The target is an outer membrane beta-barrel protein from Gammaproteobacteria, and the binder is a 72-residue minibinder.

Target sequence: MKVKVCASLLAFSCLPLFADSNLAVEINKTSFEDNLIEAQSNAISVTYQHSLNENFSLNGRFGISLYDDEIDGLSPRSRFSVDSLASAYVRFDAFPEQAFNVFATLGYNYVNLNVNSSAGDFGETESDLGYGIGVSYKITEDYSVYLSGETLIDDTDVEMQSYNLGFAFKF

Starting binder sequence: SFNEMRYYVMQLEYLLAEFFKTKNEIKDKEERRKLFNEIKKVLKEILKESDQKDVRKAAKRLIEKVDEELAQ

A model of the two together, with the target as the first chain:
């Protein structure tokens, strides 16, 4: 299934030539929480948006971590990081014709997590269905800025959230 | 899962600490070998239980260190 998901993302980028497309760069502040640790990590992402109509778009995102956090509740000086983030989601724009817009997202997130400890370097992948809301503002016909908050992972014992600042351009 | 990985990371950190305690603080040769074998037994159980690559790698690496000490 993981390989098929990656292939679907690639096929997604080959969707209709007749729809508008945007490319965005996001700064992501991710928060990880479970029973034992609370950690934050900053990431930078690139997002590709393919418009299906004026209200709905298909979106792909890939991001990498910039900074690690120390992990409370594990050994001293252990480090937690979100190594990478991949997402596929649908975005609904409530006011697509206006400069100021509100939007919602629903999609699937894959997150590569890493712990560096005295016992070694440990990585694992988490994935879940996630959702978010945000606001956007068109600076020009070609450039916009947006803010959003989303839940990336909402599992029984694990929660990941992200607050995003994005800059999009039409091409 | 990340939760499973974290569980084993904590076990591996504990076992690593026990390894160095045994190596550096236990001077009776028979007691030291007994403790090293106990550490190795738990590490082998981790290898049976976990299919996570990094957990298995860390366990195998510590087994190698234990075997080096047992060979002396």
């Amino acid at each position: 299934m993981k390989v098929k998901v990656c292939a679907s993302l690639l096929a997604f980028s080959c969707l209709p030539l007749f729809a508008d497309s945007n490319l965005a760069v996001e700064i992501n502040k991710t928060s990880f929480e479970d029973n034992l640790i609370e950690a934050q990590s900053n990431a930078i992402s690139v997002t590709y948006q393919h418009s299906l109509n004026e209200n709905f778009s298909l979106n792909g995102r890939f991001g990498i971590s910039l900074y690690d956090d120390e992990i409370d509740g594990l050994s001293p000086r252990s480090r937690f990081s979100v190594d990478s983030l991949a997402s596929a989601y649908v975005r609904f724009d409530a006011f697509p014709e206006q400069a100021f817009n509100v939007f919602a997202t629903l999609g699937y997130n894959y997150v590569n997590l890493n712990v560096n400890s005295s016992a070694g370097d440990f990585g694992e992948t988490e994935s879940d269905l996630g959702y978010g809301i945000g606001v956007s503002y068109k600076i020009t016909e070609d450039y916009s800025v947006y803010l959003s908050g989303e839940t990336l992972i909402d599992d029984t014992d694990v929660e990941m959230q992200s607050y995003n600042l994005g800059f999009a351009f039409k091409f | 899962s990340f939760n499973e990985m974290r569980y084993y990371v904590m076990q591996l950190e504990y076992l690593l600490a026990e390894f160095f305690k045994t190596k550096n603080e236990i001077k009776d040769k028979e007691e030291r070998r007994k403790l090293f074998n106990e550490i190795k037994k738990v590490l082998k159980e981790i290898l049976k239980e976990s299919d996570q690559k990094d957990v298995r790698k860390a366990a195998k690496r510590l087994i190698e260190k234990v075997d080096e000490e047992l060979a002396q």

All structures here are computed models, and each effect described rests on an interface score from a structure prediction model, not on a measurement.

## Mutant 1: L12F

The first substitution was on the binder's first helix. Leu12 rested against the target's Phe122, a strand residue that Val9, Asp54, Val55 and Ala58 of the binder also touched. L12F kept the position hydrophobic but exchanged a branched aliphatic side chain for a larger, flat aromatic ring.

By the score, the mutant was far inferior to the starting design, which remained the running best. The model did not settle on a trustworthy placement for this mutant, so there are no new contacts to read. One plausible reason is size: a phenyl ring may be too bulky for the space that leucine filled beside Phe122.

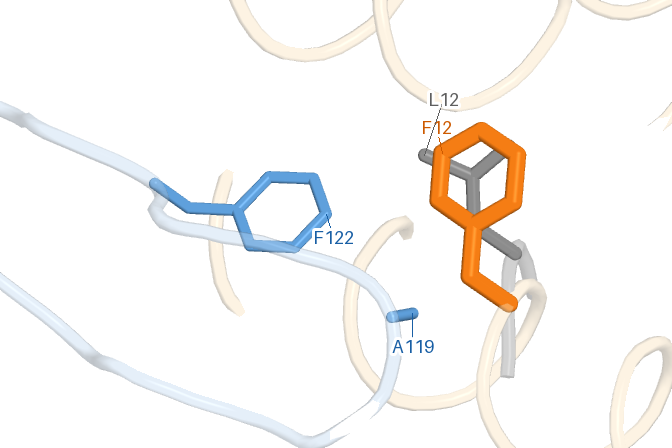
L12F in close-up, with the old side chain in gray, the new one in orange and the target's Ala119 and Phe122 in blue. These views use one predicted model apiece and draw its polar contacts as dashes; the description keeps to bonds found in a majority of the models.

## Mutant 2: Q52N

Gln52 sat in the loop before the binder's third helix, where it made only marginal contact with the target's Glu124. Q52N kept the amide group and shortened the side chain by one methylene.

The substitution was predicted to boost binding, and the mutant became the running best. In its model, the Asn52 side chain hydrogen-bonded to the backbone of the target's Gly123. Arg6, on the first helix, also gained contact with the target's Val115. The gain probably reflects the new polar contact: the shorter amide seems better placed to reach the backbone at Gly123.

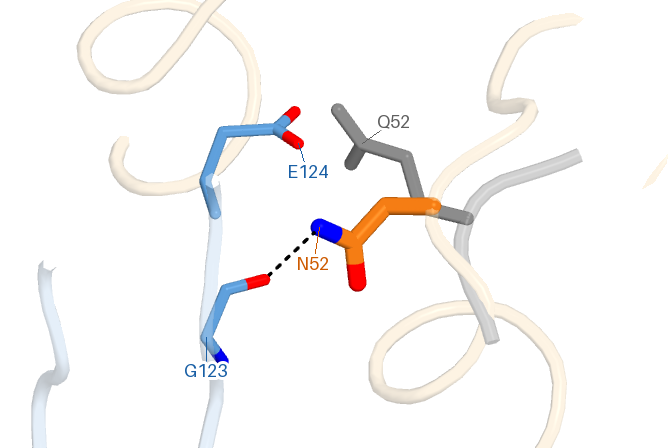
Q52N in close-up, with the target's Gly123 and Glu124.

## Mutant 3: E18L

Glu18 lay further along the first helix and had no steady contact with the target. E18L replaced a negative charge with a hydrophobic side chain.

The modelled interaction was essentially unchanged, and the running best stayed as it was. Leu18 found no steady partner on the target either. That fits the result: a position that does not reach the target has little direct say in binding.

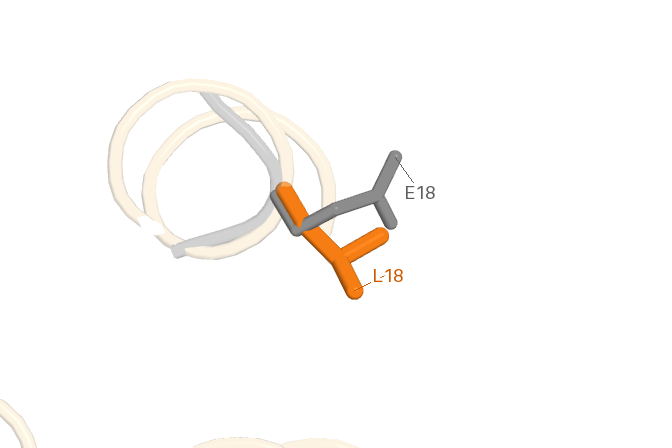
E18L in close-up, where no target residue is close enough to be drawn.

## Mutant 4: R6L

Arg6, on the first helix, formed a salt bridge with the target's Asp34 and also lay against Ile37 and Val115. R6L removed the positive charge, and the salt bridge with it, in exchange for a compact hydrophobic side chain.

Predicted affinity rose, and R6L was carried forward into the running best. Leu6 nestled against the target's Leu36 and Ile37. Nearby, Met10 gained contact with Leu36 and Asp54 with Asp121, while Met5 lost its contact with Glu124. Hydrophobic contact with Leu36 and Ile37 seems to have been worth more here than the charge pair with Asp34.

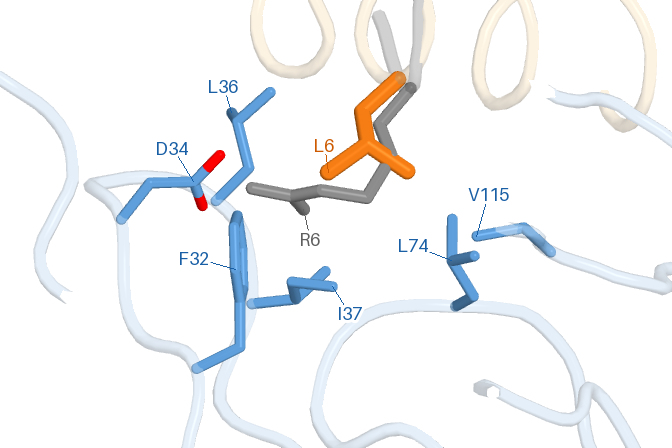
R6L in close-up, with the target's Phe32, Asp34, Leu36, Ile37, Leu74 and Val115.

## Mutant 5: E13L

Glu13 was a polar contact on the first helix. It hydrogen-bonded to the target's Ser75, in a loop, and Ser117, in a strand, and also lay against Ser117. E13L kept a side chain of moderate size but took away its charge and its hydrogen-bonding ability.

The substitution was expected to reduce affinity sharply, so the running best was kept. The model gave no reliable placement, and the fate of the neighboring contacts is unknown. A likely reason is polarity: leucine cannot hydrogen-bond to the serines that glutamate had engaged.

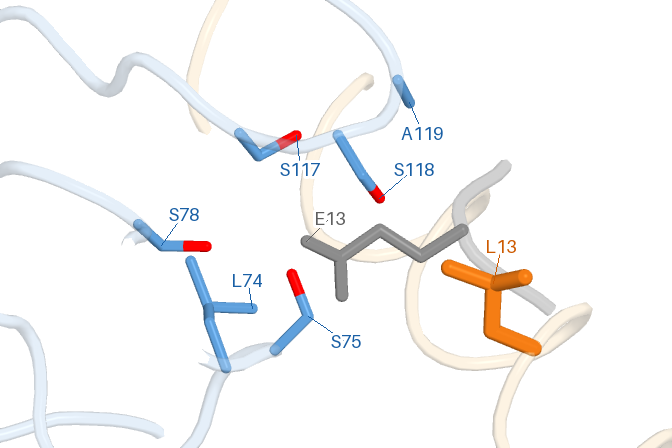
E13L in close-up, laid onto the earlier design's pose, with the target's Leu74, Ser75, Ser78, Ser117, Ser118 and Ala119.

## Mutant 6: S1P, F2G and E13T

Three substitutions came together. Ser1, at the start of the chain, only grazed the target's Glu124 and Glu126. Phe2 was far more deeply involved, touching Phe32, Phe80, Leu113, Val115, Glu124 and Glu126, with a backbone hydrogen bond to Glu126. Glu13 held its hydrogen bonds to Ser75 and Ser117. S1P introduced a rigid residue, F2G removed an entire aromatic side chain, and E13T put a shorter, uncharged polar group in place of glutamate.

By the score, this mutant was far inferior to the running best, which did not change. No dependable pose emerged. Losing the Phe2 ring would remove a large hydrophobic contact, but the three effects cannot be separated.

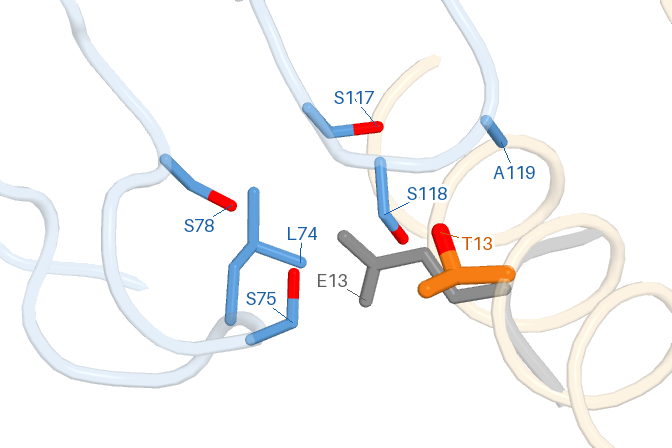
E13T in close-up, laid onto the earlier design's pose, with the target's Leu74, Ser75, Ser78, Ser117, Ser118 and Ala119.

## Mutant 7: L12R

Position 12 came up again. Leu12 still rested against the target's Phe122, and L12R replaced it with a long, positively charged side chain.

The modelled interaction became much weaker, and the running best was retained. This time the model did show where the new residue went: Arg12 lay against the target's Ala119 instead of Phe122. Arg61, on the third helix, gained a hydrogen bond to the backbone of Ala119, but Glu13 lost its hydrogen bond to Ser75 and its packing against Ser117. The charge was probably a poor match for the hydrophobic surroundings that leucine had occupied.

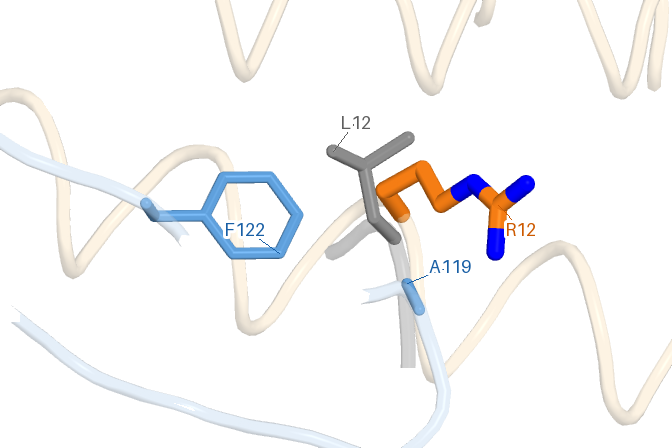
L12R in close-up, with the target's Ala119 and Phe122.

## Mutant 8: Y7E, K23A and K41R

These three substitutions fell at or beyond the edge of the interface. Tyr7, on the first helix, brushed the target's Leu36; Lys23, on the same helix, and Lys41, on the second, had no steady contact. Y7E exchanged an aromatic ring for a negative charge, K23A removed a positive charge, and K41R preserved one.

Binding was predicted to diminish greatly, and the running best stood. The model offered no confident placement of the mutant. The earlier contacts do not explain so large a drop, and the combination does not show which substitution was responsible.

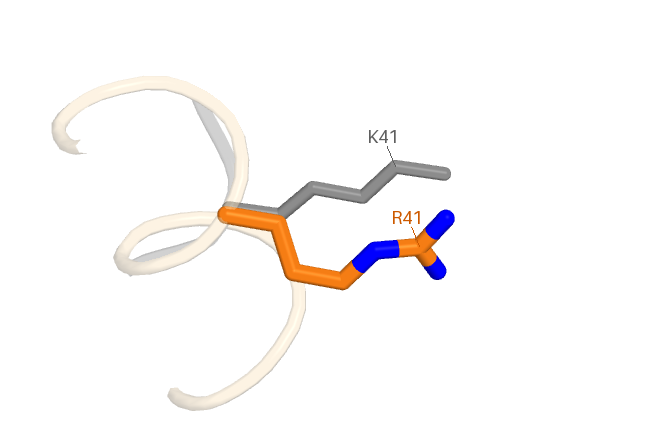
K41R in close-up, laid onto the earlier design's pose, where no target residue is close enough to be drawn.

## Mutant 9: Y7V, E13W and A58I

Tyr7 touched Leu36 lightly, Glu13 hydrogen-bonded to Ser75 and Ser117, and Ala58, on the third helix, sat against Phe122. Y7V made position 7 smaller and aliphatic, E13W replaced a charged side chain with a large aromatic one, and A58I added bulk to a small residue.

The mutant scored far below the running best, which was kept. Its pose could not be trusted. Tryptophan cannot replace the carboxylate's hydrogen bonds, and isoleucine may crowd Phe122, but either effect, or both, could lie behind the loss.

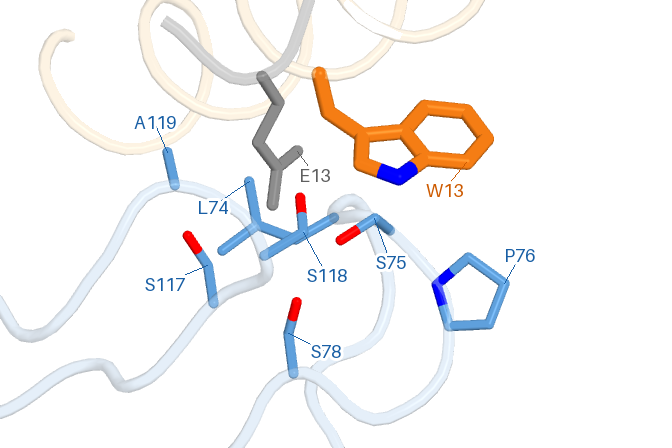
E13W in close-up, laid onto the earlier design's pose, with the target's Leu74, Ser75, Pro76, Ser78, Ser117, Ser118 and Ala119.

## Mutant 10: F2E, L6F and D54E

Phe2 kept its broad contacts with Phe32, Phe80, Leu113, Val115, Glu124 and Glu126. Leu6 lay against Leu36 and Ile37. Asp54, on the third helix, met Asp121 and Phe122, and its side chain hydrogen-bonded to the backbone of Gly123. F2E replaced the ring with a negative charge, L6F enlarged a hydrophobic residue, and D54E lengthened an acid by one methylene.

Predicted affinity fell steeply, leaving the running best in place. No reliable pose was obtained. F2E would bring a negative charge close to the target's Glu124 and Glu126, a likely source of repulsion, though the other two substitutions may have contributed.

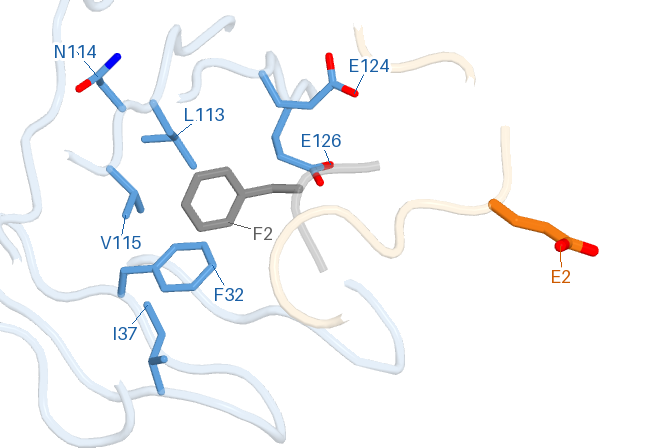
F2E in close-up, laid onto the earlier design's pose, with the target's Phe32, Ile37, Leu113, Asn114, Val115, Glu124 and Glu126.

## Mutant 11: N3H, Y7K and A71S

Asn3, near the start of the first helix, hydrogen-bonded to the target's Asp34 and Asn35. Tyr7 made slight contact with Leu36, and Ala71, near the end of the third helix, had no steady contact. N3H introduced an aromatic ring that can still hydrogen-bond, Y7K a flexible positive charge, and A71S a small hydroxyl group.

This mutant was superior by the score, and all three substitutions entered the running best. His3 kept the hydrogen bond to Asp34, lost the one to Asn35, and lay against Asp34, Leu36 and Asp157. Lys7 still only skimmed Leu36, Ser71 remained without a steady contact, and Met5 regained Glu124. The broader contact of His3 is the most visible change, but the gain belongs to the set of three.

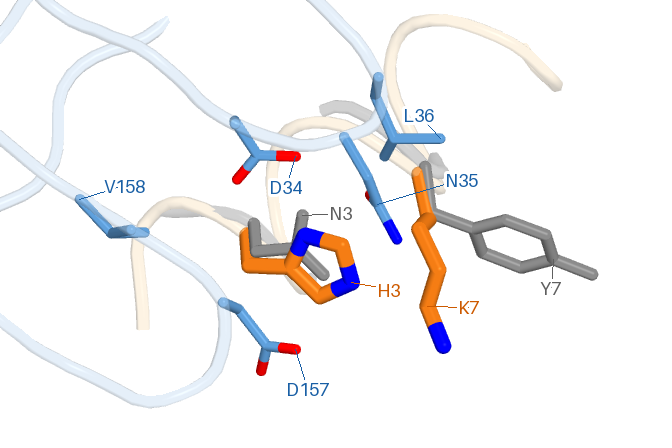
N3H and Y7K in close-up, with the target's Asp34, Asn35, Leu36, Asp157 and Val158.

## Mutant 12: D54P

Asp54 was altered alone this time. It touched Asp121 and Phe122, and its side chain hydrogen-bonded to the backbone of Gly123. D54P replaced the acid with a rigid, nonpolar ring.

The modelled interaction got weaker, plainly though not drastically, and the running best was unchanged. Pro54 still met Phe122, but the contact with Asp121 and the hydrogen bond to Gly123 were gone. Glu13 gained packing against Ser75. The lost hydrogen bond, which proline's side chain cannot make, is the likeliest reason.

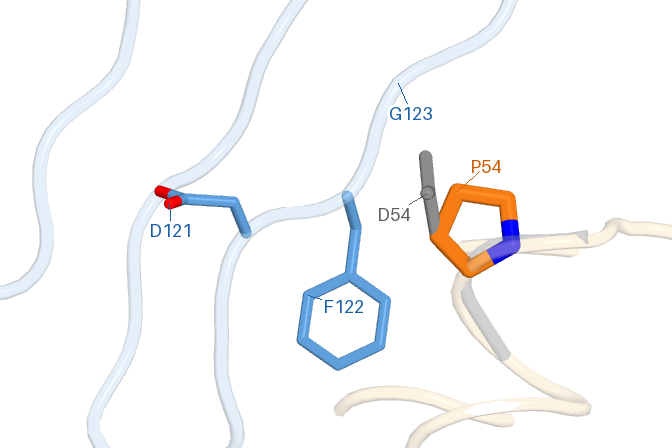
D54P in close-up, with the target's Asp121, Phe122 and Gly123.

## Mutant 13: L6I

Leu6 now lay against the target's Asp34 and Ile37. L6I moved the branch point of the side chain without changing its size or its hydrophobic character.

The score barely distinguished this mutant from the running best, which was kept. Ile6 touched Leu36 and Ile37, while Phe2 gained Ile37, Lys7 gained Leu36 and Glu13 gained Leu74. The similar result suggests that either aliphatic shape can serve here.

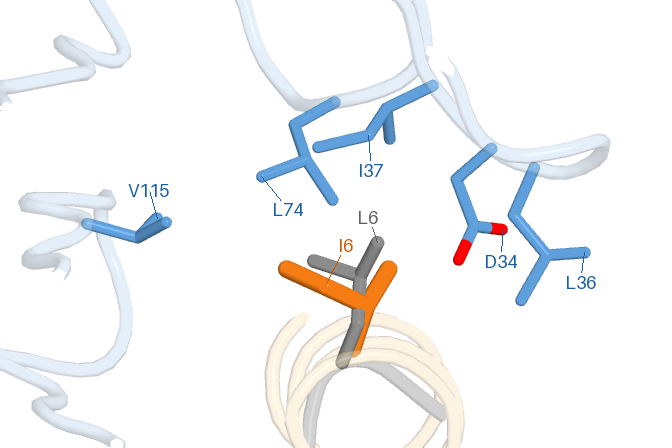
L6I in close-up, with the target's Asp34, Leu36, Ile37, Leu74 and Val115.

## Mutant 14: F2N, V9M and M10F

All three positions were on the first helix. Phe2 had its wide set of contacts, from Phe32 to Glu126; Val9 touched Leu74 and Phe122; Met10 touched Leu36 and Leu74. F2N substituted a small polar group for the ring, V9M a longer, flexible side chain, and M10F an aromatic one.

The mutant was expected to bind far more weakly than the running best, which stayed. The model reached no confident pose. Asparagine cannot supply the hydrophobic surface of phenylalanine, a probable part of the loss, but V9M and M10F were not tested apart from it.

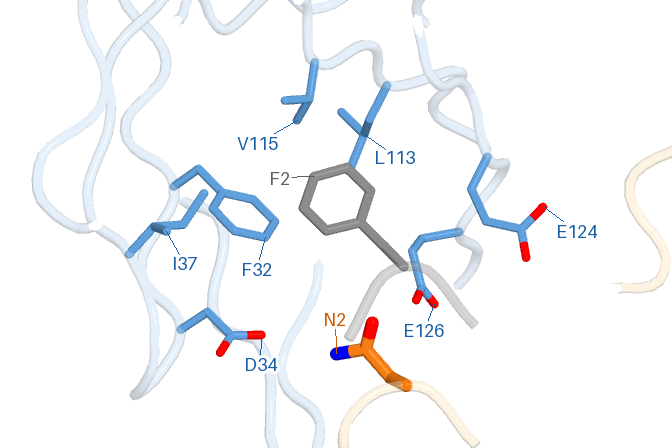
F2N in close-up, laid onto the earlier design's pose, with the target's Phe32, Asp34, Ile37, Leu113, Val115, Glu124 and Glu126.

## Mutant 15: H3A, L16T and N52R

His3 hydrogen-bonded to Asp34 and touched Leu36 and Asp157. Leu16, on the first helix, made faint contact with Ser118 and Ala119. Asn52 held its side-chain hydrogen bond to the backbone of Gly123. H3A cut the imidazole back to a methyl group, L16T made position 16 more polar, and N52R added length and positive charge.

By the score, the mutant was far inferior, and the running best held. Ala3 retained only a slight contact with Asp34, and Thr16 was as peripheral as Leu16 had been. Arg52 kept the hydrogen bond to Gly123 and added a salt bridge with Glu124. Phe2 gained Ile37, but Glu13 lost its hydrogen bond to the backbone of Ser75, and Asp54 lost Asp121. The loss of His3's contacts may have outweighed the new salt bridge, although the substitutions were not separated.

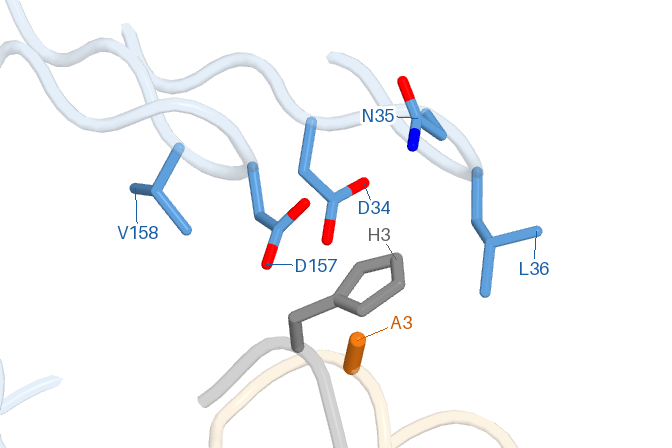
H3A in close-up, with the target's Asp34, Asn35, Leu36, Asp157 and Val158.

## The overall best

The overall best was the mutant carrying N3H, R6L, Y7K, Q52N and A71S. By the score, it was far superior to the starting design.

Final binder sequence: SFHEMLKYVMQLEYLLAEFFKTKNEIKDKEERRKLFNEIKKVLKEILKESDNKDVRKAAKRLIEKVDEELSQ

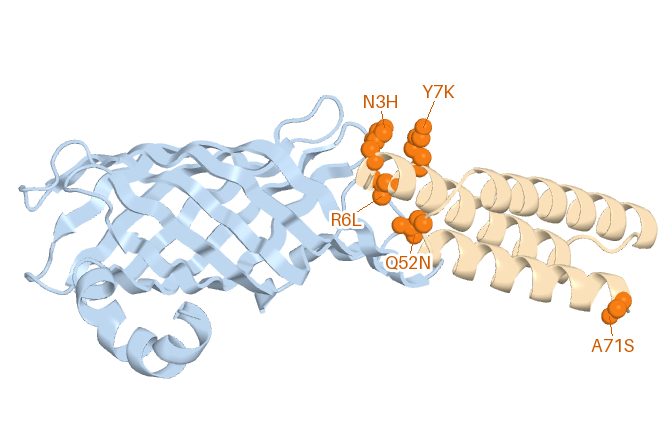
The whole final complex, with the target in pale blue, the binder in pale orange and the side chains that differ from the start as orange spheres.

## What this target wants from a binder

The predictions favor a first helix that is hydrophobic where it meets the barrel's hydrophobic residues and polar where it meets the serines. Position 6 did well with leucine or isoleucine against Ile37 and its neighbors. Position 12 favored leucine beside Phe122, since both phenylalanine and arginine were far worse there. Position 13 called for glutamate, which can hydrogen-bond to Ser75 and Ser117; leucine alone was costly, and threonine and tryptophan appeared only in combinations that failed by the score.

Phe2 had the broadest hydrophobic contact, and every mutant that replaced it was predicted to be much weaker. Each also carried other substitutions, so keeping an aromatic residue there is a sensible inference, not an isolated result. The same caution applies to histidine at position 3, which arrived and was removed in company.

Around Gly123, the predictions favor short polar side chains: asparagine at position 52 and aspartate at position 54. Proline at 54 was worse, while arginine at 52 was tried only alongside other changes. The main things to avoid are charge or extra bulk at position 12 and the loss of hydrogen-bonding ability at 13 or 54. A new salt bridge is no guarantee of a better prediction: R6L improved the score while giving one up, and the mutant with N52R fell far behind despite gaining one.